The target was a nuclear transport factor 2 family protein from Thermoleophilia.

Target sequence: MGAHLDHIRSYYEALNTGDADLVASHFTDDATHFYTRLGPHRGREIADNAKWGVEVADGQWWMEHGIESGDEAVIEWTMTWRDPKSGEKRLNRGTEWFRLDADGKITEIRAYHHGDPKNPQGDLIGFDHEDRGYTMMKDWKPPR

Starting nanobody, numbered sequentially along the chain: EVQLVESGGGLVQAGGSLRLSCVASGIIISKAIMAWYRQPPGNERDWVATIMGPSTVYADSVKGRFTVSRDNAKNTLYLQMNSLEPEDTATYYCWDFFSDIWGQGTLVTVSS

Folding the sequences together gives this model.
């Protein structure tokens, strides 16, 4: 696993702690996180939003697979969370593209999410996630 | 079941102000990730602003003129629109990330 993927794995581990300072240490002050539908968030906002997601929804991110080349990396992620109103357990899948600077800090994140409200998990049809070793809902043990 | 109902649209002269409301049921606004979008006549929906936890972010075209806020007691999301321009003419929608539900929209017309 290359140095960029090691750093990104550390970033995902930091997200799961809910520690905004630890999350923020992984990216530059003006790093930008782009979303399919949420618009860009910059710098400390990225870390504060992650902390908030853990606090309100027990959010957890799993880095499934990644490839790096030059100053870029792409990963597949699984996210588990609870609906804040109903308490229902949810699972989503997606990809994030990263750019990193010469010091190895993240400068850009582009997040792509499945947007079908009738299939909110976004599992790939005909792809055996479990046999391929992806995180399944049963692997998530939320703190309650 | 999640429902979002926008209101507060209308006809306003350029330079004027308007406040839109999005009353939510079936979600808790203080724990929601929500956005405002707008659809100009004959065009696609454009992102306007997002409120996500402690942060609010805005499209470049509306920064400094539009402000998103919440009233948690009324479970309502607001969009305060100041210094309106004819290009702001659109149907405005609120949207909830977790449910992926849209409101039905409220029309804003800015006359020159």
């Amino acid at each position: 696993m290359g140095a960029h993927l090691d750093h990104i794995r550390s970033y995902y581990e930091a997200l799961n702690t809910g520690d905004a300072d630890l999350v923020a240490s992984h990216f530059t002050d003006d790093a930008t996180h782009f979303y399919t539908r949420l618009g860009p968030h910059r710098g400390r906002e990225i870390a504060d939003n992650a902390k908030w997601g853990v606090e309100v929804a027990d959010g957890q991110w799993w880095m499934e697979h990644g490839i790096e080349s030059g100053d870029e990396a792409v990963i597949e992620w699984t996210m588990t969370w609870r609906d804040p109103k109903s308490g229902e357990k949810r699972l989503n899948r997606g990809t994030e593209w990263f750019r990193l600077d010469a010091d190895g800090k993240i400068t850009e994140i582009r997040a792509y999410h499945h947007g079908d409200p009738k299939n909110p998990q976004g599992d790939l049809i005909g792809f055996d996630h479990e046999d391929r070793g992806y995180t399944m809902m049963k692997d998530w043990k939320p703190p309650r | 079941e999640v429902q979002l109902v926008e209101s507060g649209g209308g006809l306003v002269q350029a330079g004027g102000s308007l406040r839109l409301s999005c009353v939510a049921s079936g979600i808790i606004i203080s724990k929601a990730i929500m956005a405002w979008y707008r659809q100009p006549p004959g065009n696609e929906r454009d992102w306007v602003a997002t409120i996500m936890g402690p942060s609010t972010v805005y499209a470049d075209s509306v920064k400094g003129r539009f402000t998103v806020s919440r009233d948690n007691a009324k479970n309502t999301l607001y969009l305060q629109m100041n210094s309106l321009e004819p290009e702001d003419t659109a149907t405005y929608y609120c949207w909830d990330f977790f449910s992926d539900i849209w409101g039905q929209g409220t029309l804003v017309t800015v006359s020159s």

Every structure and outcome here came from computation, and no binding was ever measured.

The first trial, F97Y in the binder's CDR3, was predicted to be tolerated, with no clear gain. The phenylalanine had rested against target L38. Tyrosine kept that contact and also reached target H113 with a hydrogen bond, while binder M52 picked up target Y35. A new hydrogen bond may only repay the cost of taking its partners out of water. The starting design remained the reference, meaning the best design so far, on which each new trial was built.

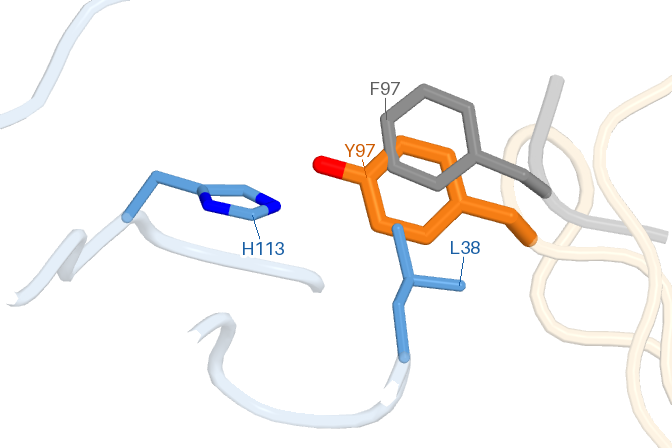
F97Y beside target L38 and H113, with the old side chain gray, the new one orange and target residues blue. In every panel, a dashed line is a polar contact in that particular model; the description keeps to bonds found in a majority of the models.

Next came I33F/S55K, in CDR1 and CDR2, which was predicted to impair binding severely. Binder I33 had touched target L38 and W52, whereas phenylalanine held only L38. Binder S55 had lain against target E45 and hydrogen-bonded to N49, and lysine traded those for a salt bridge with D48. Among other shifts, binder T50 lost its hydrogen bond to the backbone of target L38. Either replacement could have been responsible, and neither was kept.

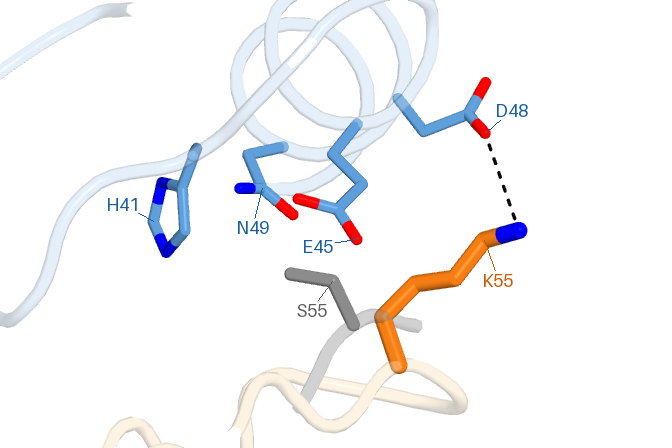
S55K among target H41, E45, D48 and N49.

D100G, in CDR3, was predicted to be harmless. The aspartate had formed a salt bridge with target R37, while glycine made no lasting contact, and binder W95 also slipped off target L38. So the salt bridge apparently contributed little on balance. The reference stayed as it was.

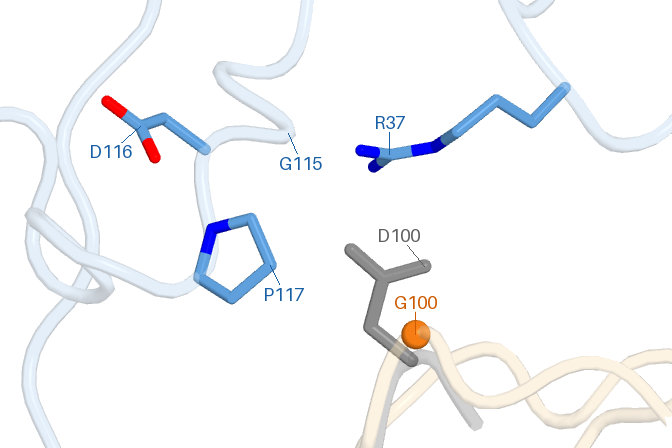
D100G near target R37, G115, D116 and P117.

The CDR2 pair T50L/G53F was far inferior by the score and was dropped. Binder T50 had both nestled against target L38 and hydrogen-bonded to its backbone, while G53 only grazed target W52. The variant could not be placed reliably on the target. Leucine lacks threonine's hydroxyl, and phenylalanine needs much more room than glycine, so either was a plausible cause.

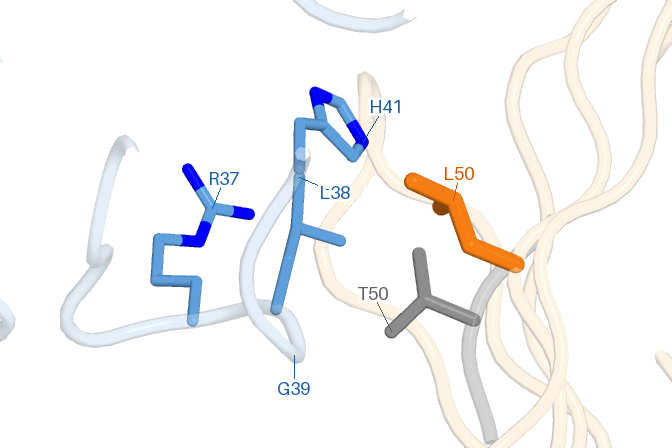
T50L with target R37, L38, G39 and H41.

T50Y, on its own, was predicted to be harmful. In place of threonine's bond to the target L38 backbone, tyrosine made hydrogen bonds to the G39 backbone and to H41, and lay against all these residues. But look at the rest of the binder: I28 lost target K85, W47 lost L38, and P54 lost D48. The large ring may have gained its contacts by shifting its neighbours out of theirs. Threonine stayed.

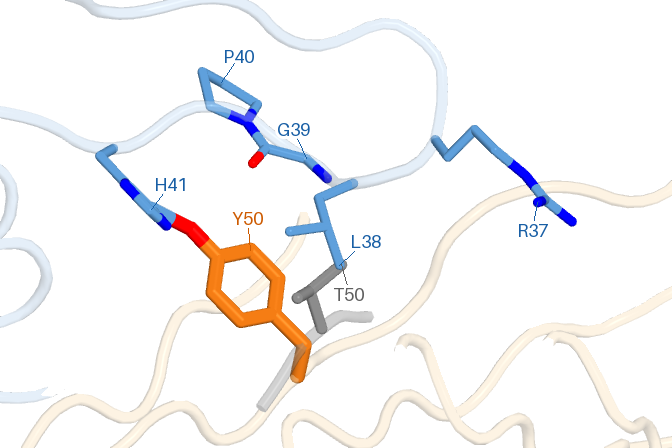
T50Y alongside the target loop from R37 to H41.

With I33Y/W95K, binding was predicted to be greatly impaired. Binder I33 had contacted target L38 and W52, and W95 in CDR3 had covered R37 and L38. No dependable model of the new complex emerged. Putting a bulkier ring and a charge around a hydrophobic leucine may have spoiled the fit, though the two effects could not be separated. The reference was unchanged.

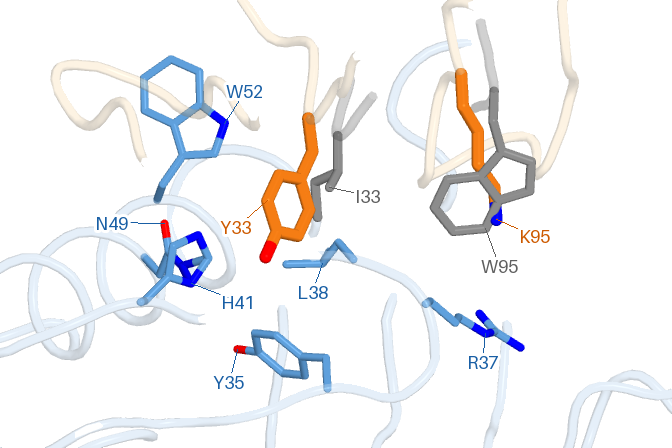
I33Y/W95K with nearby target residues, including R37, L38 and W52.

G53V, in CDR2, was inferior by the score. Valine made real contact with target W52, which glycine had merely brushed, and binder P54 gained target N49. However, binder I33 and W47 both came off target L38, and T50 lost its bond to that residue's backbone. Glycine probably allowed a loop shape or close approach that a side chain disturbed, and it was retained.

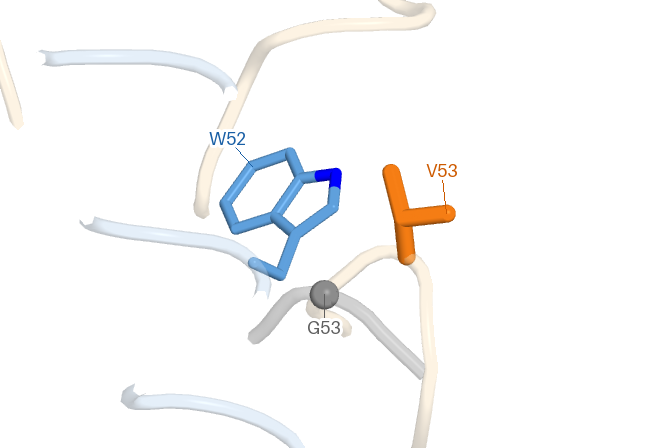
G53V next to target W52.

M52R/V57L, also in CDR2, was predicted to be very damaging. Binder M52 had leaned on target N49, and V57 on H41. The variant's position was too uncertain to read contacts from. Burying arginine's charge could have been costly, as could fitting a longer leucine against the histidine. Both were discarded.

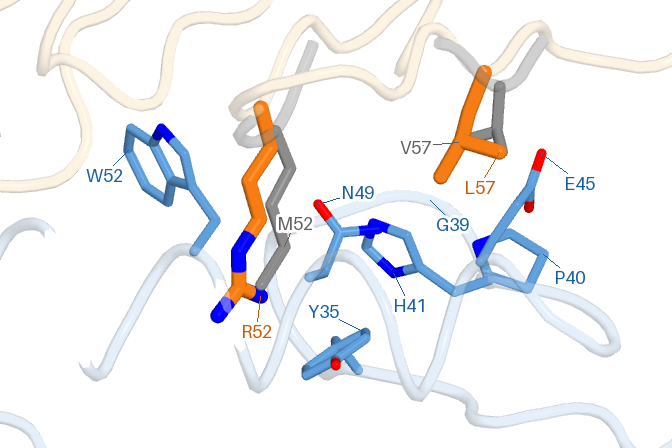
M52R/V57L with surrounding target residues, including Y35, H41, N49 and W52.

The trial of S55R/F98Y gave a design much inferior by the score, and the reference stood. Binder S55 had engaged target E45 and N49, while F98 in CDR3 had sat against W81 and P84. With no trustworthy placement for the variant, and replacements in separate loops, the contacts could not explain the loss.

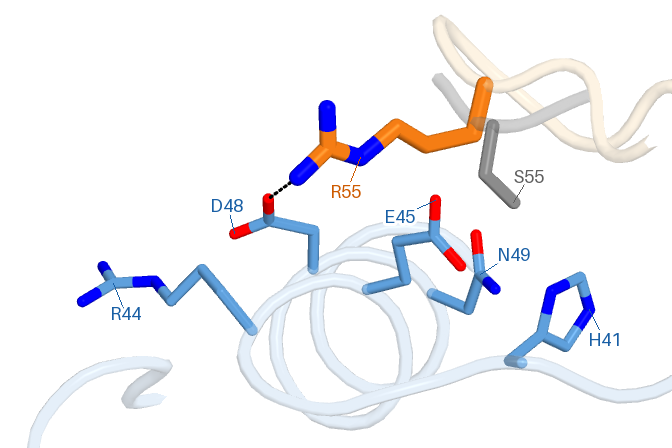
S55R near target H41, R44, E45, D48 and N49.

M34L/M52W was predicted to improve binding. Binder position 34, in CDR1, made no consistent contact as either methionine or leucine. At binder position 52, methionine had reached only target N49, but tryptophan spread across Y35, L38, H41, N49 and the target's own W52. Binder T50 also gained target H41. The broad ring probably filled a partly aromatic hollow that methionine had left open, although an indirect contribution from M34L could not be excluded. This design became the reference.

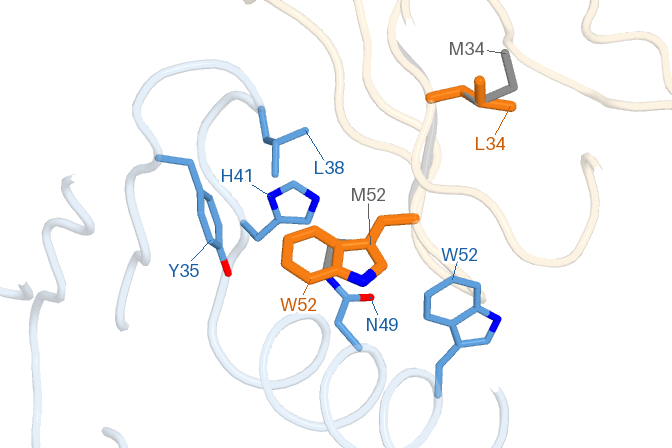
M34L/M52W with target Y35, L38, H41, N49 and W52.

On that background, P54R/F98Y was predicted to be damaging and was set aside. Binder P54, in CDR2, had pressed against target D48 and W52. Arginine found no stable partner, and the neighbouring S55 lost its hydrogen bond to target N49. At binder position 98, tyrosine touched target W81 just as phenylalanine had. The contacts pointed toward the loss of proline, whose rigid ring may have shaped the loop, but neither replacement was tested alone.

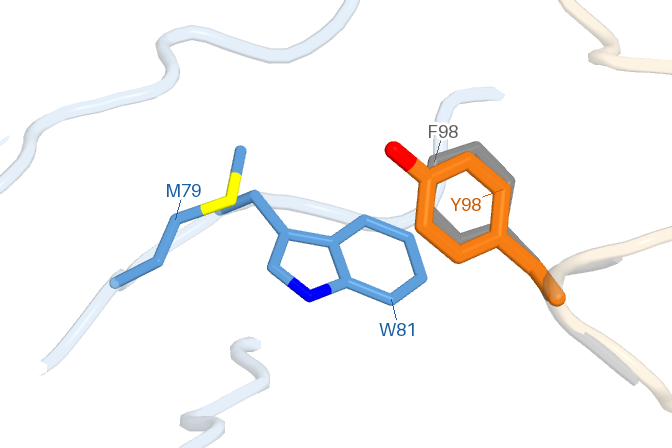
F98Y beside target M79 and W81.

I28P, in CDR1, was predicted to impair binding. Isoleucine had lain against target K85, whose long carbon chain can make a good hydrophobic partner, and proline lost that contact. Binder I33 also left target L38, although F98 picked up P84. Shorter reach or a constrained backbone could account for the result, and isoleucine was kept.

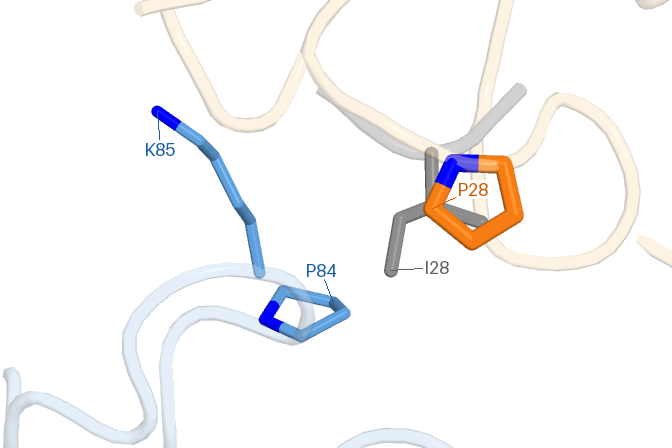
I28P near target P84 and K85.

D100S was neither superior nor inferior by the score. Serine gave up the salt bridge to target R37 and touched P117 instead. As with glycine, removing the charge seemed to cost little, and the reference did not change.

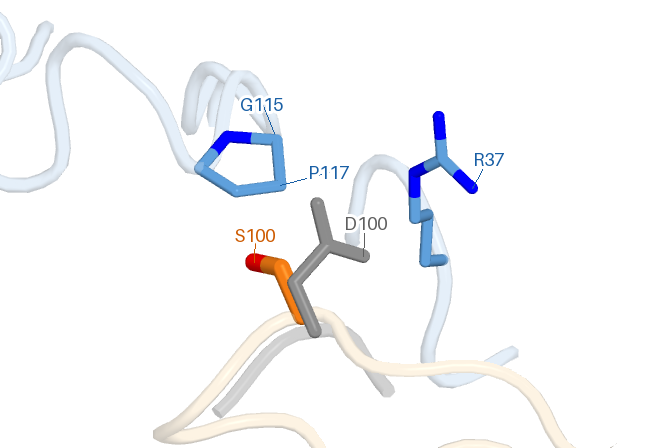
D100S with target R37, G115 and P117.

F98S was predicted to be advantageous, and it joined the reference. Serine still contacted target W81, as phenylalanine had, and binder D100 gained target P117. Why would a small polar residue outdo an aromatic one beside a tryptophan? Perhaps less bulk let CDR3 settle more comfortably, but such modest contact changes did not establish the reason.

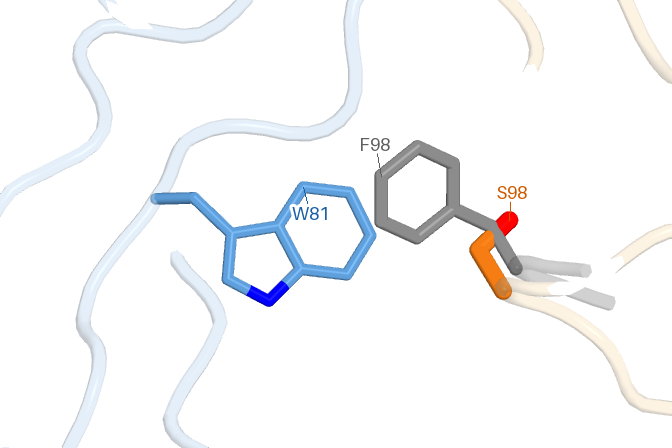
F98S next to target W81.

D100R, a charge reversal, was predicted to be tolerated but no better, so aspartate stayed. Arginine exchanged the salt bridge with target R37 for a hydrogen bond to the H114 backbone, and stretched along H114, G115, D116, P117 and P120. The cost of ordering a long, flexible side chain may have offset that wider contact.

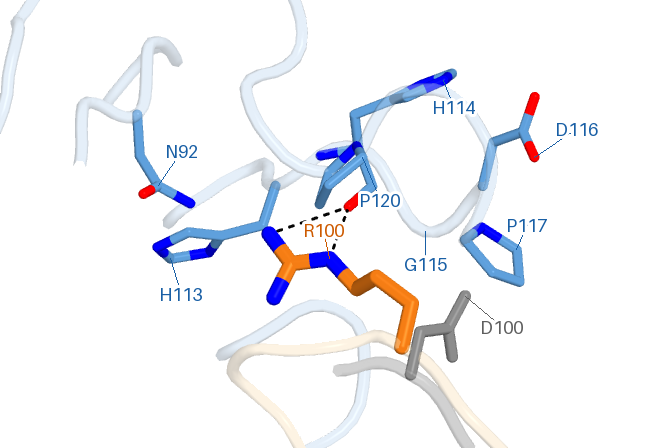
D100R with nearby target residues, including H114, G115, D116, P117 and P120.

A32S/S55N was predicted to be helpful. Binder position 32, in CDR1, only skimmed target W52 before and after. Asparagine at binder position 55 preserved serine's contact with target E45 and its hydrogen bond to N49, while binder P54 lost target D48. These contacts did not explain the gain or show which replacement produced it. Both were carried into the reference.

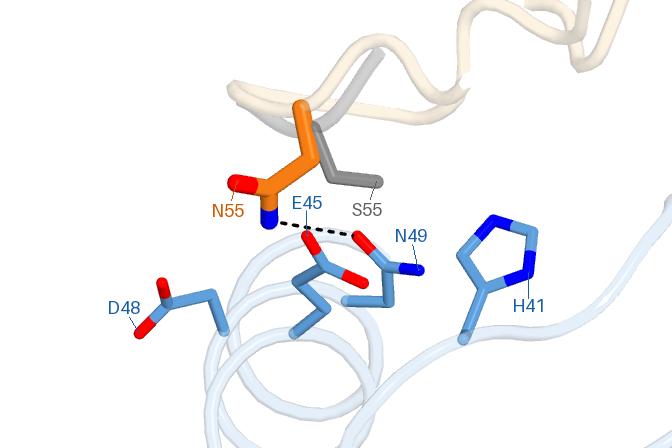
S55N among target H41, E45, D48 and N49.

I33D/T50I was predicted to be highly harmful and was not adopted. In the reference, binder I33 touched target W52, and T50 touched L38 and H41 while bonding to the L38 backbone. The variant had no credible bound arrangement. Aspartate would have brought a charge to a hydrophobic surface, and isoleucine removed a hydrogen-bonding hydroxyl, so either might have mattered.

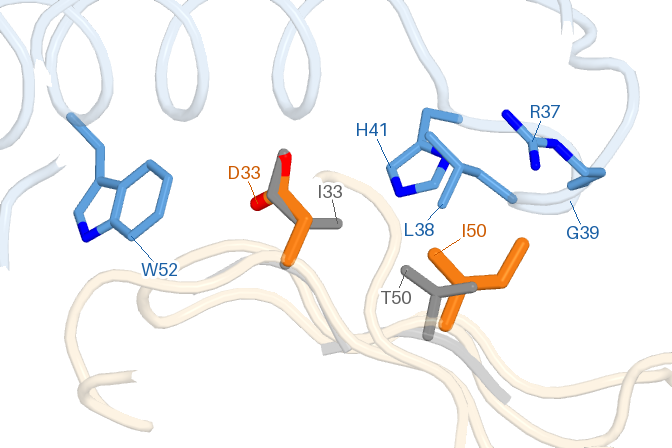
I33D/T50I laid onto the earlier design's pose, with target R37, L38, G39, H41 and W52.

N55R was far inferior by the score, leaving asparagine in place. Asparagine had fitted against target E45 and hydrogen-bonded to N49, whereas the arginine variant could not be positioned with any certainty. You might expect a positive charge to suit target E45 and D48. Yet every trial with lysine or arginine here fared badly, and this single replacement suggested that a compact shape mattered more than complementary charge.

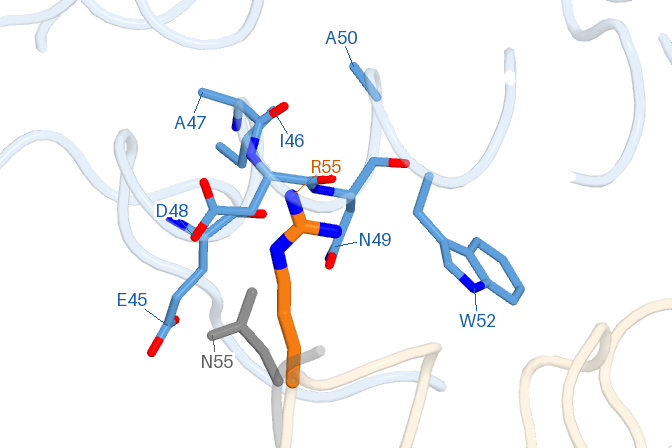
N55R laid onto the earlier design's pose, near target residues including E45, D48 and N49.

The best design overall carried A32S/M34L/M52W/S55N/F98S. It was far superior to the start by the score, and its interface was predicted with confidence.

Final sequence: EVQLVESGGGLVQAGGSLRLSCVASGIIISKSILAWYRQPPGNERDWVATIWGPNTVYADSVKGRFTVSRDNAKNTLYLQMNSLEPEDTATYYCWDFSSDIWGQGTLVTVSS

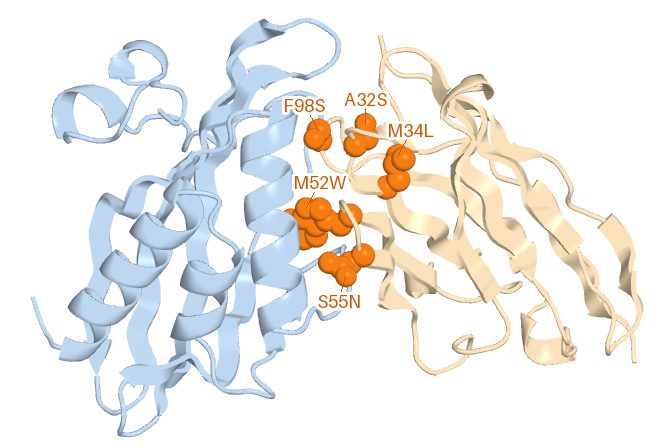
The whole final complex, with the target pale blue, the binder pale orange and side chains that differ from the start as orange spheres.

So what did this target want from a binder? The predictions favored a close grip on the target loop from R37 to H41. Binder W47, W95 and F97 supplied aromatic packing around L38, V57 met H41, and Y37 and T50 hydrogen-bonded to the loop's backbone. Beside them, the favored design had a broad tryptophan at binder position 52, introduced together with L34. It kept hydrophobic I33 and P54 against target W52, glycine at 53, and I28 against target K85. Compact polar side chains suited binder position 55, facing target N49, and position 98, facing W81. Position 100 was permissive, and 97 accepted tyrosine as well as phenylalanine.

The predictions argued against replacing binder T50, adding a side chain at 53, or putting proline at 28 or a long positive residue at 55. Aromatic or acidic residues at 33, and positive charges at 52, 54 or 95, also looked unfavorable, though these appeared only in paired replacements. Above all, they favored preserving the fit around target L38 and its backbone over collecting extra hydrogen bonds or salt bridges elsewhere.